# Side-chain replacements in a minibinder against a branched-chain amino acid aminotransferase

Target, the Cryptococcaceae branched-chain amino acid aminotransferase: MIEPSSSSSSQGIKKTPEAIFTTLRYTSSSSSANLPVKKESLPLLDLHFERLREAFDHFSDRHGKERWGDRPGEDRIWEELKEVLEQTQPGDYRVRIVIHPHGKIEIHCVPAPKDAGPFTLLPSPTRPDKRRPMILDPQDTPANHESAEATDLRLYKTVNRDIYDKAYERGQTNTTDTSHNEVLLHTPTEILETTTSNIAILLPNSRSPKWITPVLSKDTPFLNGVMRRYLLSQGVIEEGEVNIDMIRKVRDEEGGRIIGFNGLR

Starting minibinder, 84 residues: RRRRDNELYLDLESRSSAEDDLEDARLFQLLEELSKDDDDNLIAAVRFNGFLLLRIGNKGFFPITPRREGETDEEQVERYLRSR

Co-folded model of the target and the binder:
């Protein structure tokens, strides 16, 4: 094993992210061994490519082509992804595509945890037994009171995860054991996302129950996740106001639900 | 200490635990840090949860076959490289 002999603290000075990425699920079976990997084997791949394209073009426009260069073509990303995936044994994997300025592509492939469960596209019709504790972030997201560069780190998936790491840490100070809380980010009034997932709610006591996901805007910045894009396109969820009072109703009243989703599960 | 305003506990319906997501994020962050070395001849390995993740040159990390009993990490890497 080789560890870096030094680490740089220069990220605290830079305003542009060092790279963008997306993470997706890949499952292969023994029955598909030795067959070419197909795009259909990777859930929501076209949306992952779309999100990478949007992020690269945004940072290239923001920071200039001298810094960001030309975006790699999707065919090139696909060929590198396919090459890596065709080396794997049958199994379940989490795959990260990292795109650097000037178009360098890195593909990291790691085994998924055994208890990750199947990748599914729809919320369960009934409340599952397995759920995770979640707490409101003790600190408000400042939204309109952040620099444009800080806002970019919320709107685009980049390797600079400091805001999410710090939020996660804030949510663990109220636990007395090793359990881990999800942390729900919010402005003074509006709900955004968790540290790992977009969310949607079902309000209790609704005559026409619909899954409501927060509105994405400059006042309510968060990642427009791949699964969020899909669920909106299918009419499974819809944008609407989600505020802290509504979350309290979901917690306190019968029939309320809150789900989290991202591109991996 | 004031818990109630900031400790609004909910049960999030999710298919994985927060700990699993955090472990994956830490792993990918480590792999990305280790990939900052642009020596195309570099071979690096990271052990994670019983797997050895290998990086060859300017590519990303990927898992190689499990270690045989009594095999060192270096022997596992050498075996992989000989087999392709």
């Amino acid at each position: 094993m080789i560890e870096p002999s030094s680490s740089s603290s220069s990220q605290g000075i830079k305003k542009t992210p060092e790279a963008i990425f997306t993470t997706l699920r890949y499952t292969s079976s023994s029955s598909s061994a030795n067959l070419p990997v197909k795009k259909e084997s990777l859930p929501l791949l076209d949306l992952h490519f779309e999100r990478l394209r949007e992020a690269f073009d945004h940072f290239s426009d923001r920071h200039g082509k001298e810094r960001w260069g030309d975006r790699p073509g999707e065919d090139r990303i696909w060929e590198e992804l396919k090459e890596v995936l065709e080396q794997t044994q049958p199994g379940d994997y989490r795959v990260r595509i990292v795109i650097h300025p000037h178009g360098k592509i890195e593909i990291h492939c790691v085994p998924a945890p055994k208890d990750a469960g199947p990748f599914t596209l729809l919320p369960s019709p009934t409340r599952p037994d397995k759920r995770r504790p979640m707490i409101l972030d003790p600190q408000d997201t400042p939204a309109n009171h952040e620099s444009a560069e800080a806002t970019d780190l919320r709107l685009y998936k980049t390797v600079n995860r400091d805001i999410y790491d710090k939020a996660y840490e804030r949510g663990q100070t109220n636990t007395t054991d090793t359990s881990h809380n999800e942390v729900l980010l919010h402005t003074p009034t509006e709900i955004l996302e968790t540290t790992t997932s977009n969310i949607a709610i079902l309000l209790p006591n609704s005559r026409s129950p619909k899954w409501i996901t927060p509105v994405l805007s400059k006042d309510t910045p968060f990642l427009n996740g791949v699964m969020r894009r899909y669920l909106l396109s299918q009419g499974v969820i819809e944008e609407g106001e989600v505020n802290i009072d509504m979350i309290r109703k979901v917690r306190d009243e019968e029939g309320g639900r809150i789900i989290g989703f991202n591109g991996l599960r | 200490r004031r818990r109630r305003d900031n400790e609004l506990y909910l049960d999030l319906e999710s298919r994985s635990s927060a700990e699993d997501d955090l472990e994956d994020a830490r792993l990918f962050q480590l792999l990305e840090e280790l990939s900052k070395d642009d020596d195309d001849n570099l071979i690096a390995a990271v052990r994670f949860n019983g797997f050895l993740l290998l990086r060859i040159g300017n590519k990303g990390f990927f898992p190689i076959t499990p270690r045989r009993e009594g095999e060192t990490d270096e022997e596992q890497v050498e075996r992989y490289l000989r087999s392709r």

The site combines hydrophobic patches with many arginines. The binder's first strand pairs with the target backbone around Arg132 and Met134, its first helix crosses target Arg94, Arg96, His108 and Val110, and a later loop pairs with target Cys109.

Nothing here is measured in a laboratory: structures are predicted, and each outcome reflects a computed score. Replacements always refer to the binder, and each design is built on and compared with the current lead, initially the starting sequence.

## 1. p.Phe28Trp + p.Leu53Arg

With p.Phe28Trp + p.Leu53Arg, the modelled interaction gets weaker. Helical Phe28 originally rests against target Arg96, His108 and Val110, while Leu53, in the third strand, grazes target residues 109–111. Extra bulk or charge may fit poorly here, but the variant cannot be placed reliably.

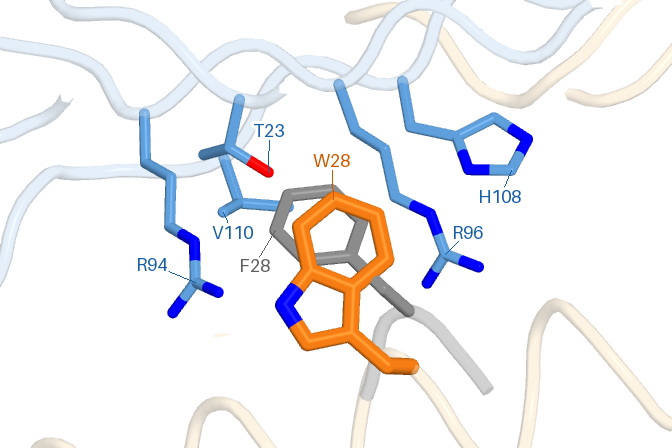
Position 28 in p.Phe28Trp, with the old side chain gray, the new one orange and target residues, including Arg96, His108 and Val110, blue. Each close-up shows one of several predicted models, with close polar atoms joined by dashes; the text goes by what most predictions agree on, which may be fewer bonds.

## 2. p.Asp11Tyr + p.Pro63Phe

The pair p.Asp11Tyr + p.Pro63Phe is predicted to be deleterious. Tyrosine cannot reproduce the salt bridge from Asp11 to target Arg131, and phenylalanine may crowd target Tyr93, Cys109 and Pro111, where the loop proline sits. Without a dependable pose, both explanations remain conjecture.

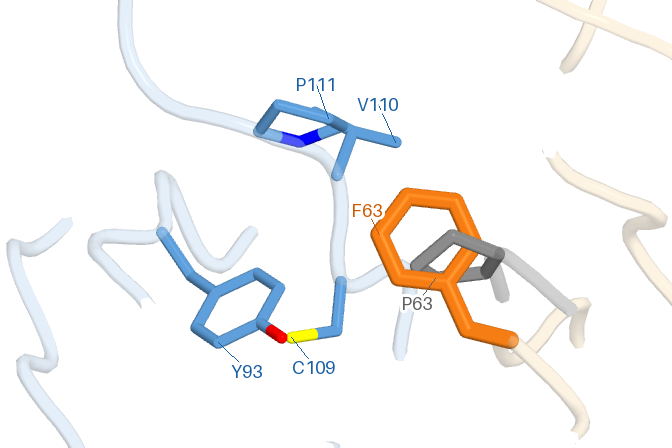
The p.Pro63Phe site beside target Tyr93, Cys109 and Pro111.

## 3. p.Leu22Tyr + p.Leu31His

The design carrying p.Leu22Tyr + p.Leu31His is inferior by the score. These helical leucines contact target Tyr168 and His108, respectively. More polar, rigid rings may pack less well, although the new complex is too uncertain to show this.

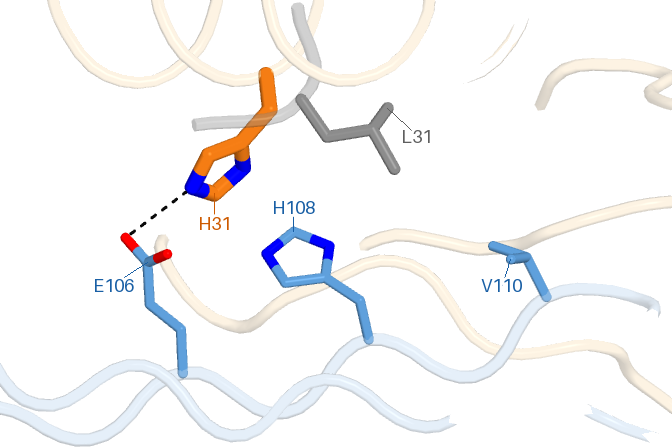
View of p.Leu31His with target Glu106, His108 and Val110.

## 4. p.Ser16Asp + p.Asn49Arg

With p.Ser16Asp + p.Asn49Arg, the modelled interaction gets much stronger. Ser16 hydrogen-bonds with target Arg132 and Arg265, whereas aspartate forms salt bridges with both and with Arg94. In another loop, Asn49 has no persistent partner, but arginine hydrogen-bonds to the backbone of target Pro111 and lies along Ala112 and Pro113. Charge pairing, longer reach or both could explain the gain. This design becomes the current lead.

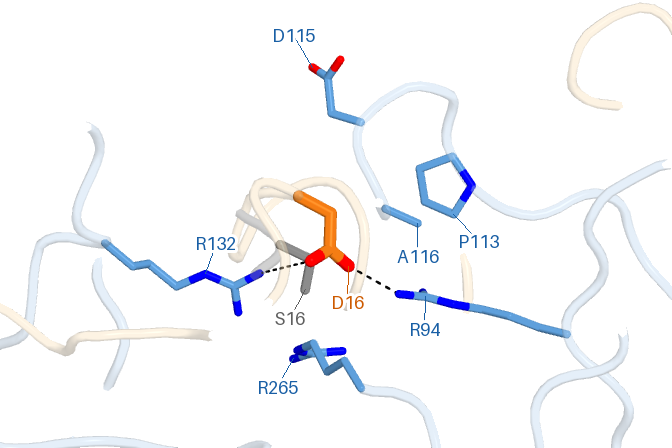
The p.Ser16Asp site among target Arg94, Arg132 and Arg265.

## 5. p.Ala25Glu

On its own, p.Ala25Glu is predicted to be beneficial. Alanine makes no lasting contact from this helical position, while glutamate reaches target Arg96 to form a salt bridge, the likely source of the improvement. Glu25 joins Asp16 and Arg49 in the current lead.

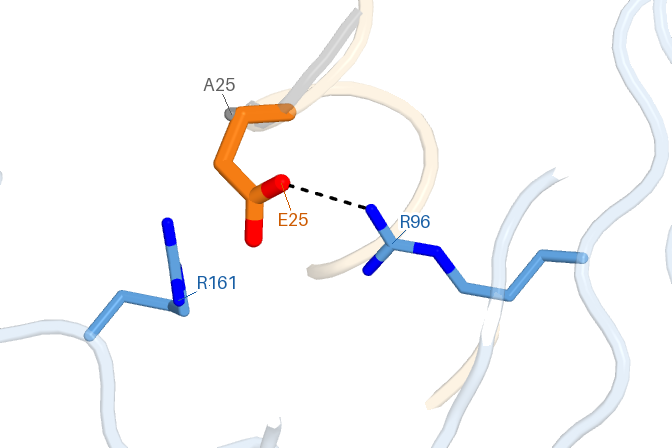
View of p.Ala25Glu with target Arg96 and Arg161.

## 6. p.Tyr9Met

The replacement p.Tyr9Met is predicted to be neutral and is not kept. This first-strand position trades contact with target Pro133 for Met134 and Ile135, apparently an even exchange of nonpolar packing.

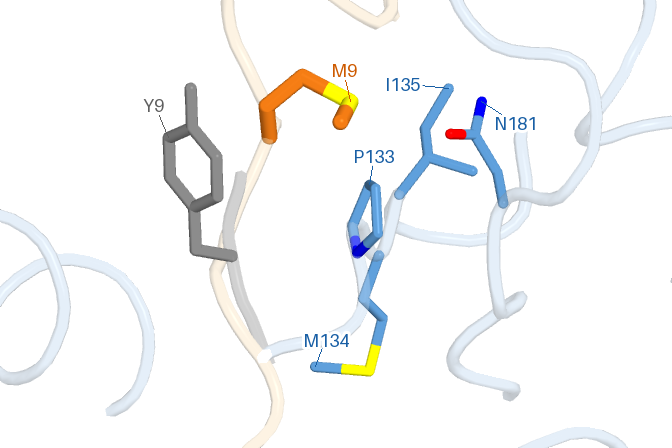
The p.Tyr9Met site near target Pro133, Met134 and Ile135, with the old binder overlaid on the new pose.

## 7. p.Asp24Gln + p.Phe28Asn

Combining p.Asp24Gln + p.Phe28Asn weakens the modelled interaction, so the current lead stands. Gln24 still touches target Arg94 but lacks aspartate's salt bridge. Phe28 spans target Thr23, Arg94, Arg96, His108 and Val110, of which the smaller asparagine retains only Arg96. The bridge from binder Glu25 also disappears. Either replacement could be responsible.

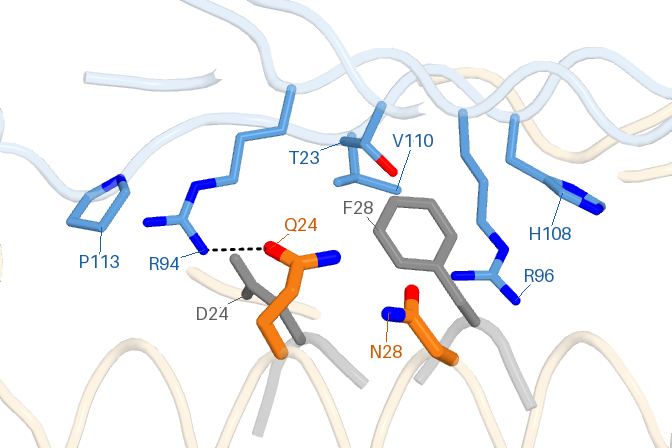
View of p.Asp24Gln + p.Phe28Asn with target Arg94, Arg96, His108 and Val110.

## 8. p.Asn6Glu + p.Leu27Trp

By the score, p.Asn6Glu + p.Leu27Trp is comparable to the current lead, which is retained. Loop position 6 gives up only marginal contacts. Trp27 loses leucine's packing against target Val110, but binder Phe48 now meets that valine, perhaps compensating.

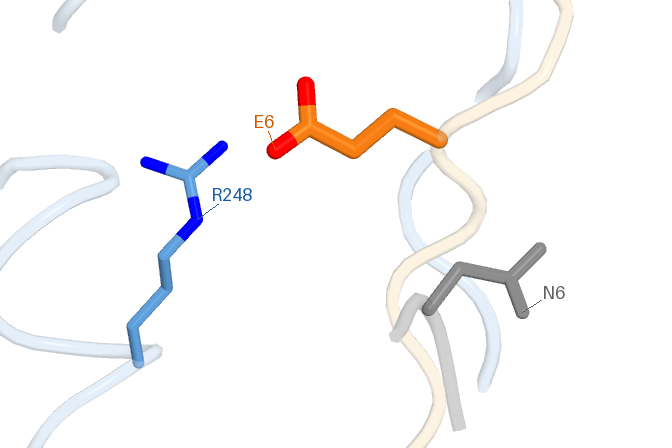
The p.Asn6Glu site and target Arg248, with the old binder superposed on the new pose.

## 9. p.Asp11Glu + p.Ala18Ser

The modelled interaction changes little with p.Asp11Glu + p.Ala18Ser, and neither is adopted. Glu11 preserves the charge and the salt bridge to target Arg131. Ser18 exchanges alanine's contact with target His180 for a hydrogen bond to Arg132, while binder Leu8 loses some packing.

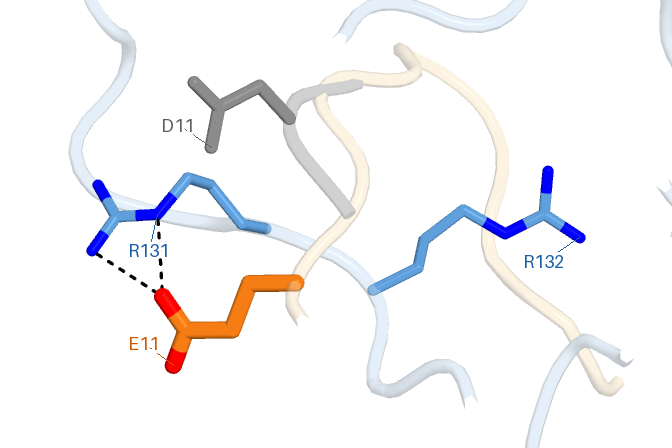
Overlay of the old binder on the new pose at p.Asp11Glu, with target Arg131 and Arg132.

## 10. p.Leu8Ile + p.Tyr9Gln + p.Gly60Leu

The combination p.Leu8Ile + p.Tyr9Gln + p.Gly60Leu is far inferior by the score. Position 8 swaps target Ile247 for Arg248 and gains a backbone bond to Leu136, while position 9 moves from target Pro133 to Ile135. Leu60 presses against target Glu106 and His108, where glycine makes almost no contact, and binder Phe28 and Glu32 lose packing. A disturbed strand or crowded loop is plausible, but the contacts do not clearly explain so large a loss.

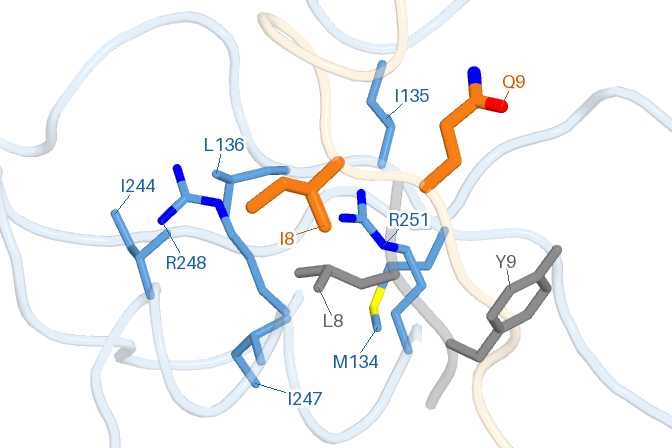
View of p.Leu8Ile + p.Tyr9Gln near target Ile135, Leu136, Ile247 and Arg251, with the old binder overlaid on the new pose.

## 11. p.Glu19Ile

The effect of p.Glu19Ile is predicted to be neutral, and glutamate stays. Both side chains lie against target His180, suggesting that this helical position does not require a charge.

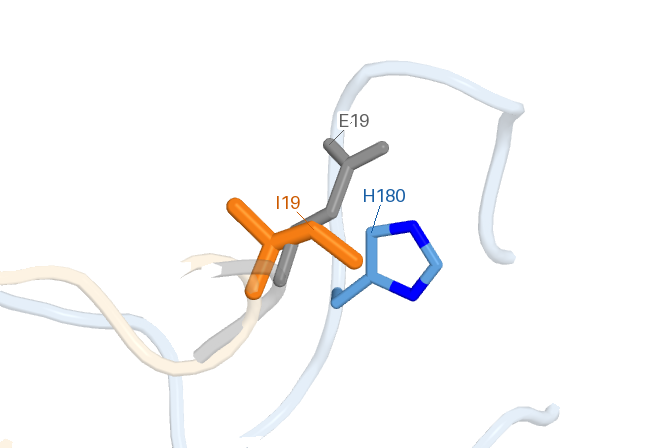
The p.Glu19Ile site beside target His180.

## 12. p.Leu22Pro

With p.Leu22Pro, the modelled interaction gets weaker. Leucine's contact with target Tyr168 nearly vanishes, and binder Ala18 and Glu19 both leave target His180. Proline lacks the backbone hydrogen-bond donor that a helix uses, so it probably disturbs its neighbors as well.

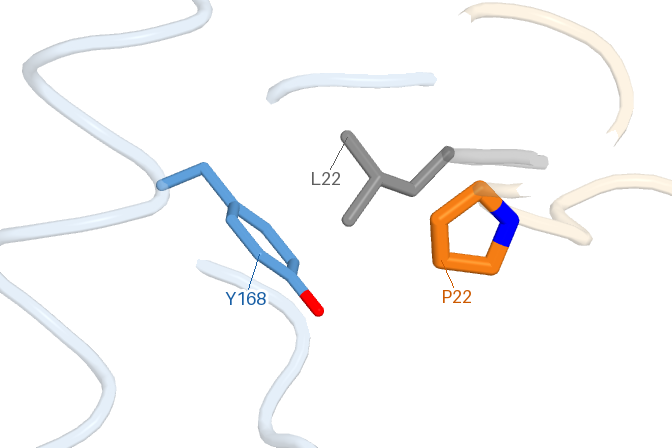
View of p.Leu22Pro with target Tyr168.

## 13. p.Phe62Ile

The p.Phe62Ile design is roughly equivalent by the score and is not carried forward. Isoleucine maintains this loop's contact with target Gln87 and adds Val84, so the aromatic ring appears dispensable.

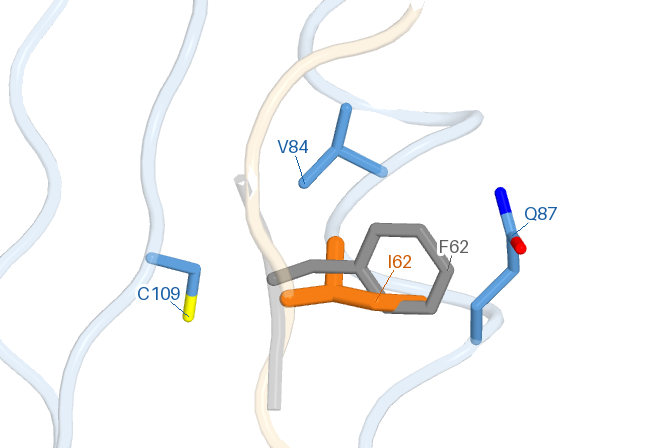
The p.Phe62Ile site with target Val84, Gln87 and Cys109.

## 14. p.Ala18Asp + p.Phe62Ile

Together, p.Ala18Asp + p.Phe62Ile are predicted to be neutral, leaving the current lead unchanged. Ile62 again meets target Gln87. Position 18 leaves target His180 and brings a negative charge near Glu182. Binder Asp21 no longer lies close to that same acid, which may offset the repulsion.

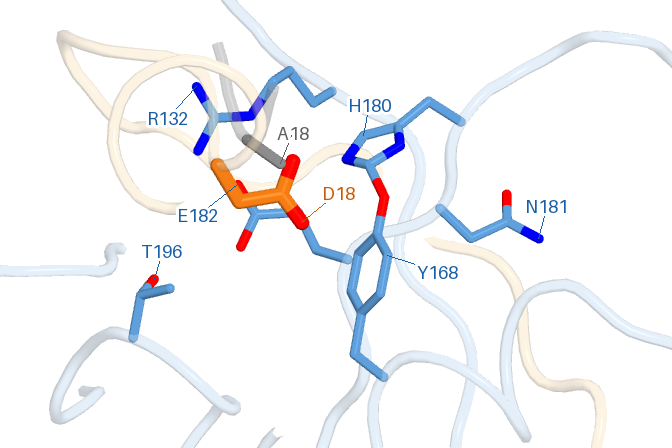
View of p.Ala18Asp with target Arg132, His180 and Glu182.

## 15. p.Asp5Tyr + p.Tyr9Glu + p.Phe28Gln

The set p.Asp5Tyr + p.Tyr9Glu + p.Phe28Gln is predicted to be strongly deleterious. Position 5 has no stable partner before or after. Glu9 loses tyrosine's packing against target Pro133 and only skims the surface. Gln28 hydrogen-bonds to target Arg96 but gives up the ring's other contacts. Lost aromatic packing is a likely cause, though no single replacement is isolated.

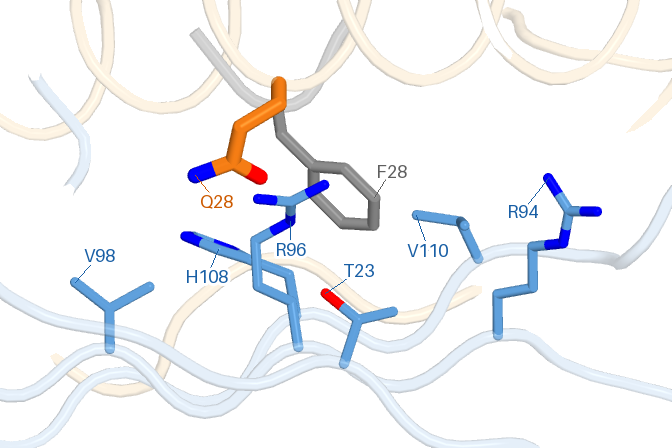
The p.Phe28Gln site among target Thr23, Arg94, Arg96, His108 and Val110.

## 16. p.Asp16Ser + p.Gln29Arg + p.Thr65Pro

The design with p.Asp16Ser + p.Gln29Arg + p.Thr65Pro is superior by the score, and all three are kept. Ser16 gives up aspartate's salt bridges but hydrogen-bonds to target Arg94 and touches Pro113. Where helical Gln29 hardly reaches the target, arginine forms a salt bridge with target Asp165 and lies against Arg161 despite their like charges. Pro65, like threonine, only brushes target Gln89. The new bridge may contribute, but the effects cannot be separated. In this setting, position 16 evidently need not be acidic.

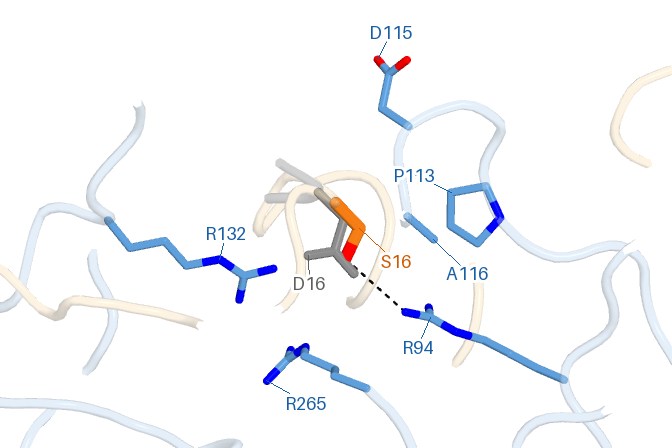
View of p.Asp16Ser with target Arg94, Pro113, Arg132 and Arg265.

## The resulting binder and the target's preferences

Design 16 is the best overall, with a modelled interaction far stronger than the starting one and a confidently predicted interface. Its net replacements are p.Ala25Glu + p.Gln29Arg + p.Asn49Arg + p.Thr65Pro.

Final sequence: RRRRDNELYLDLESRSSAEDDLEDERLFRLLEELSKDDDDNLIAAVRFRGFLLLRIGNKGFFPIPPRREGETDEEQVERYLRSR

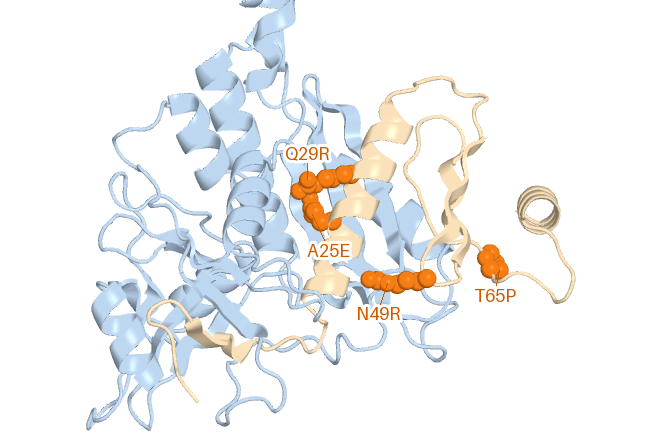
The whole final complex, with the target pale blue, the binder pale orange and side chains that differ from the start as orange spheres.

The predictions favor a binder helix with acids at 21, 24 and 25 facing target Arg132, Arg94 and Arg96, alongside leucine at 22 and phenylalanine at 28. Glu25 and Leu22 have support from single replacements. Every design that alters Phe28 fares worse, though always with other changes present. Arginines at 49 and 29, reaching the target's Pro111 backbone and Asp165, are favored as parts of combinations.

Backbone pairing and nonpolar packing complete the interface. Binder Phe61 and Pro63 meet target Cys109, while Leu8 and Leu10 cover the patch around target Met134. The first strand's pairing shifts by two residues between the starting and final models, so its exact partners deserve caution.

The predictions tolerate Met9, Ile19 and Ile62 in the binder. They disfavor proline at 22 and combinations that place tryptophan or a polar amide at 28, add bulk at 60 or 63, or put polar side chains in place of the leucines at 22, 31 and 53.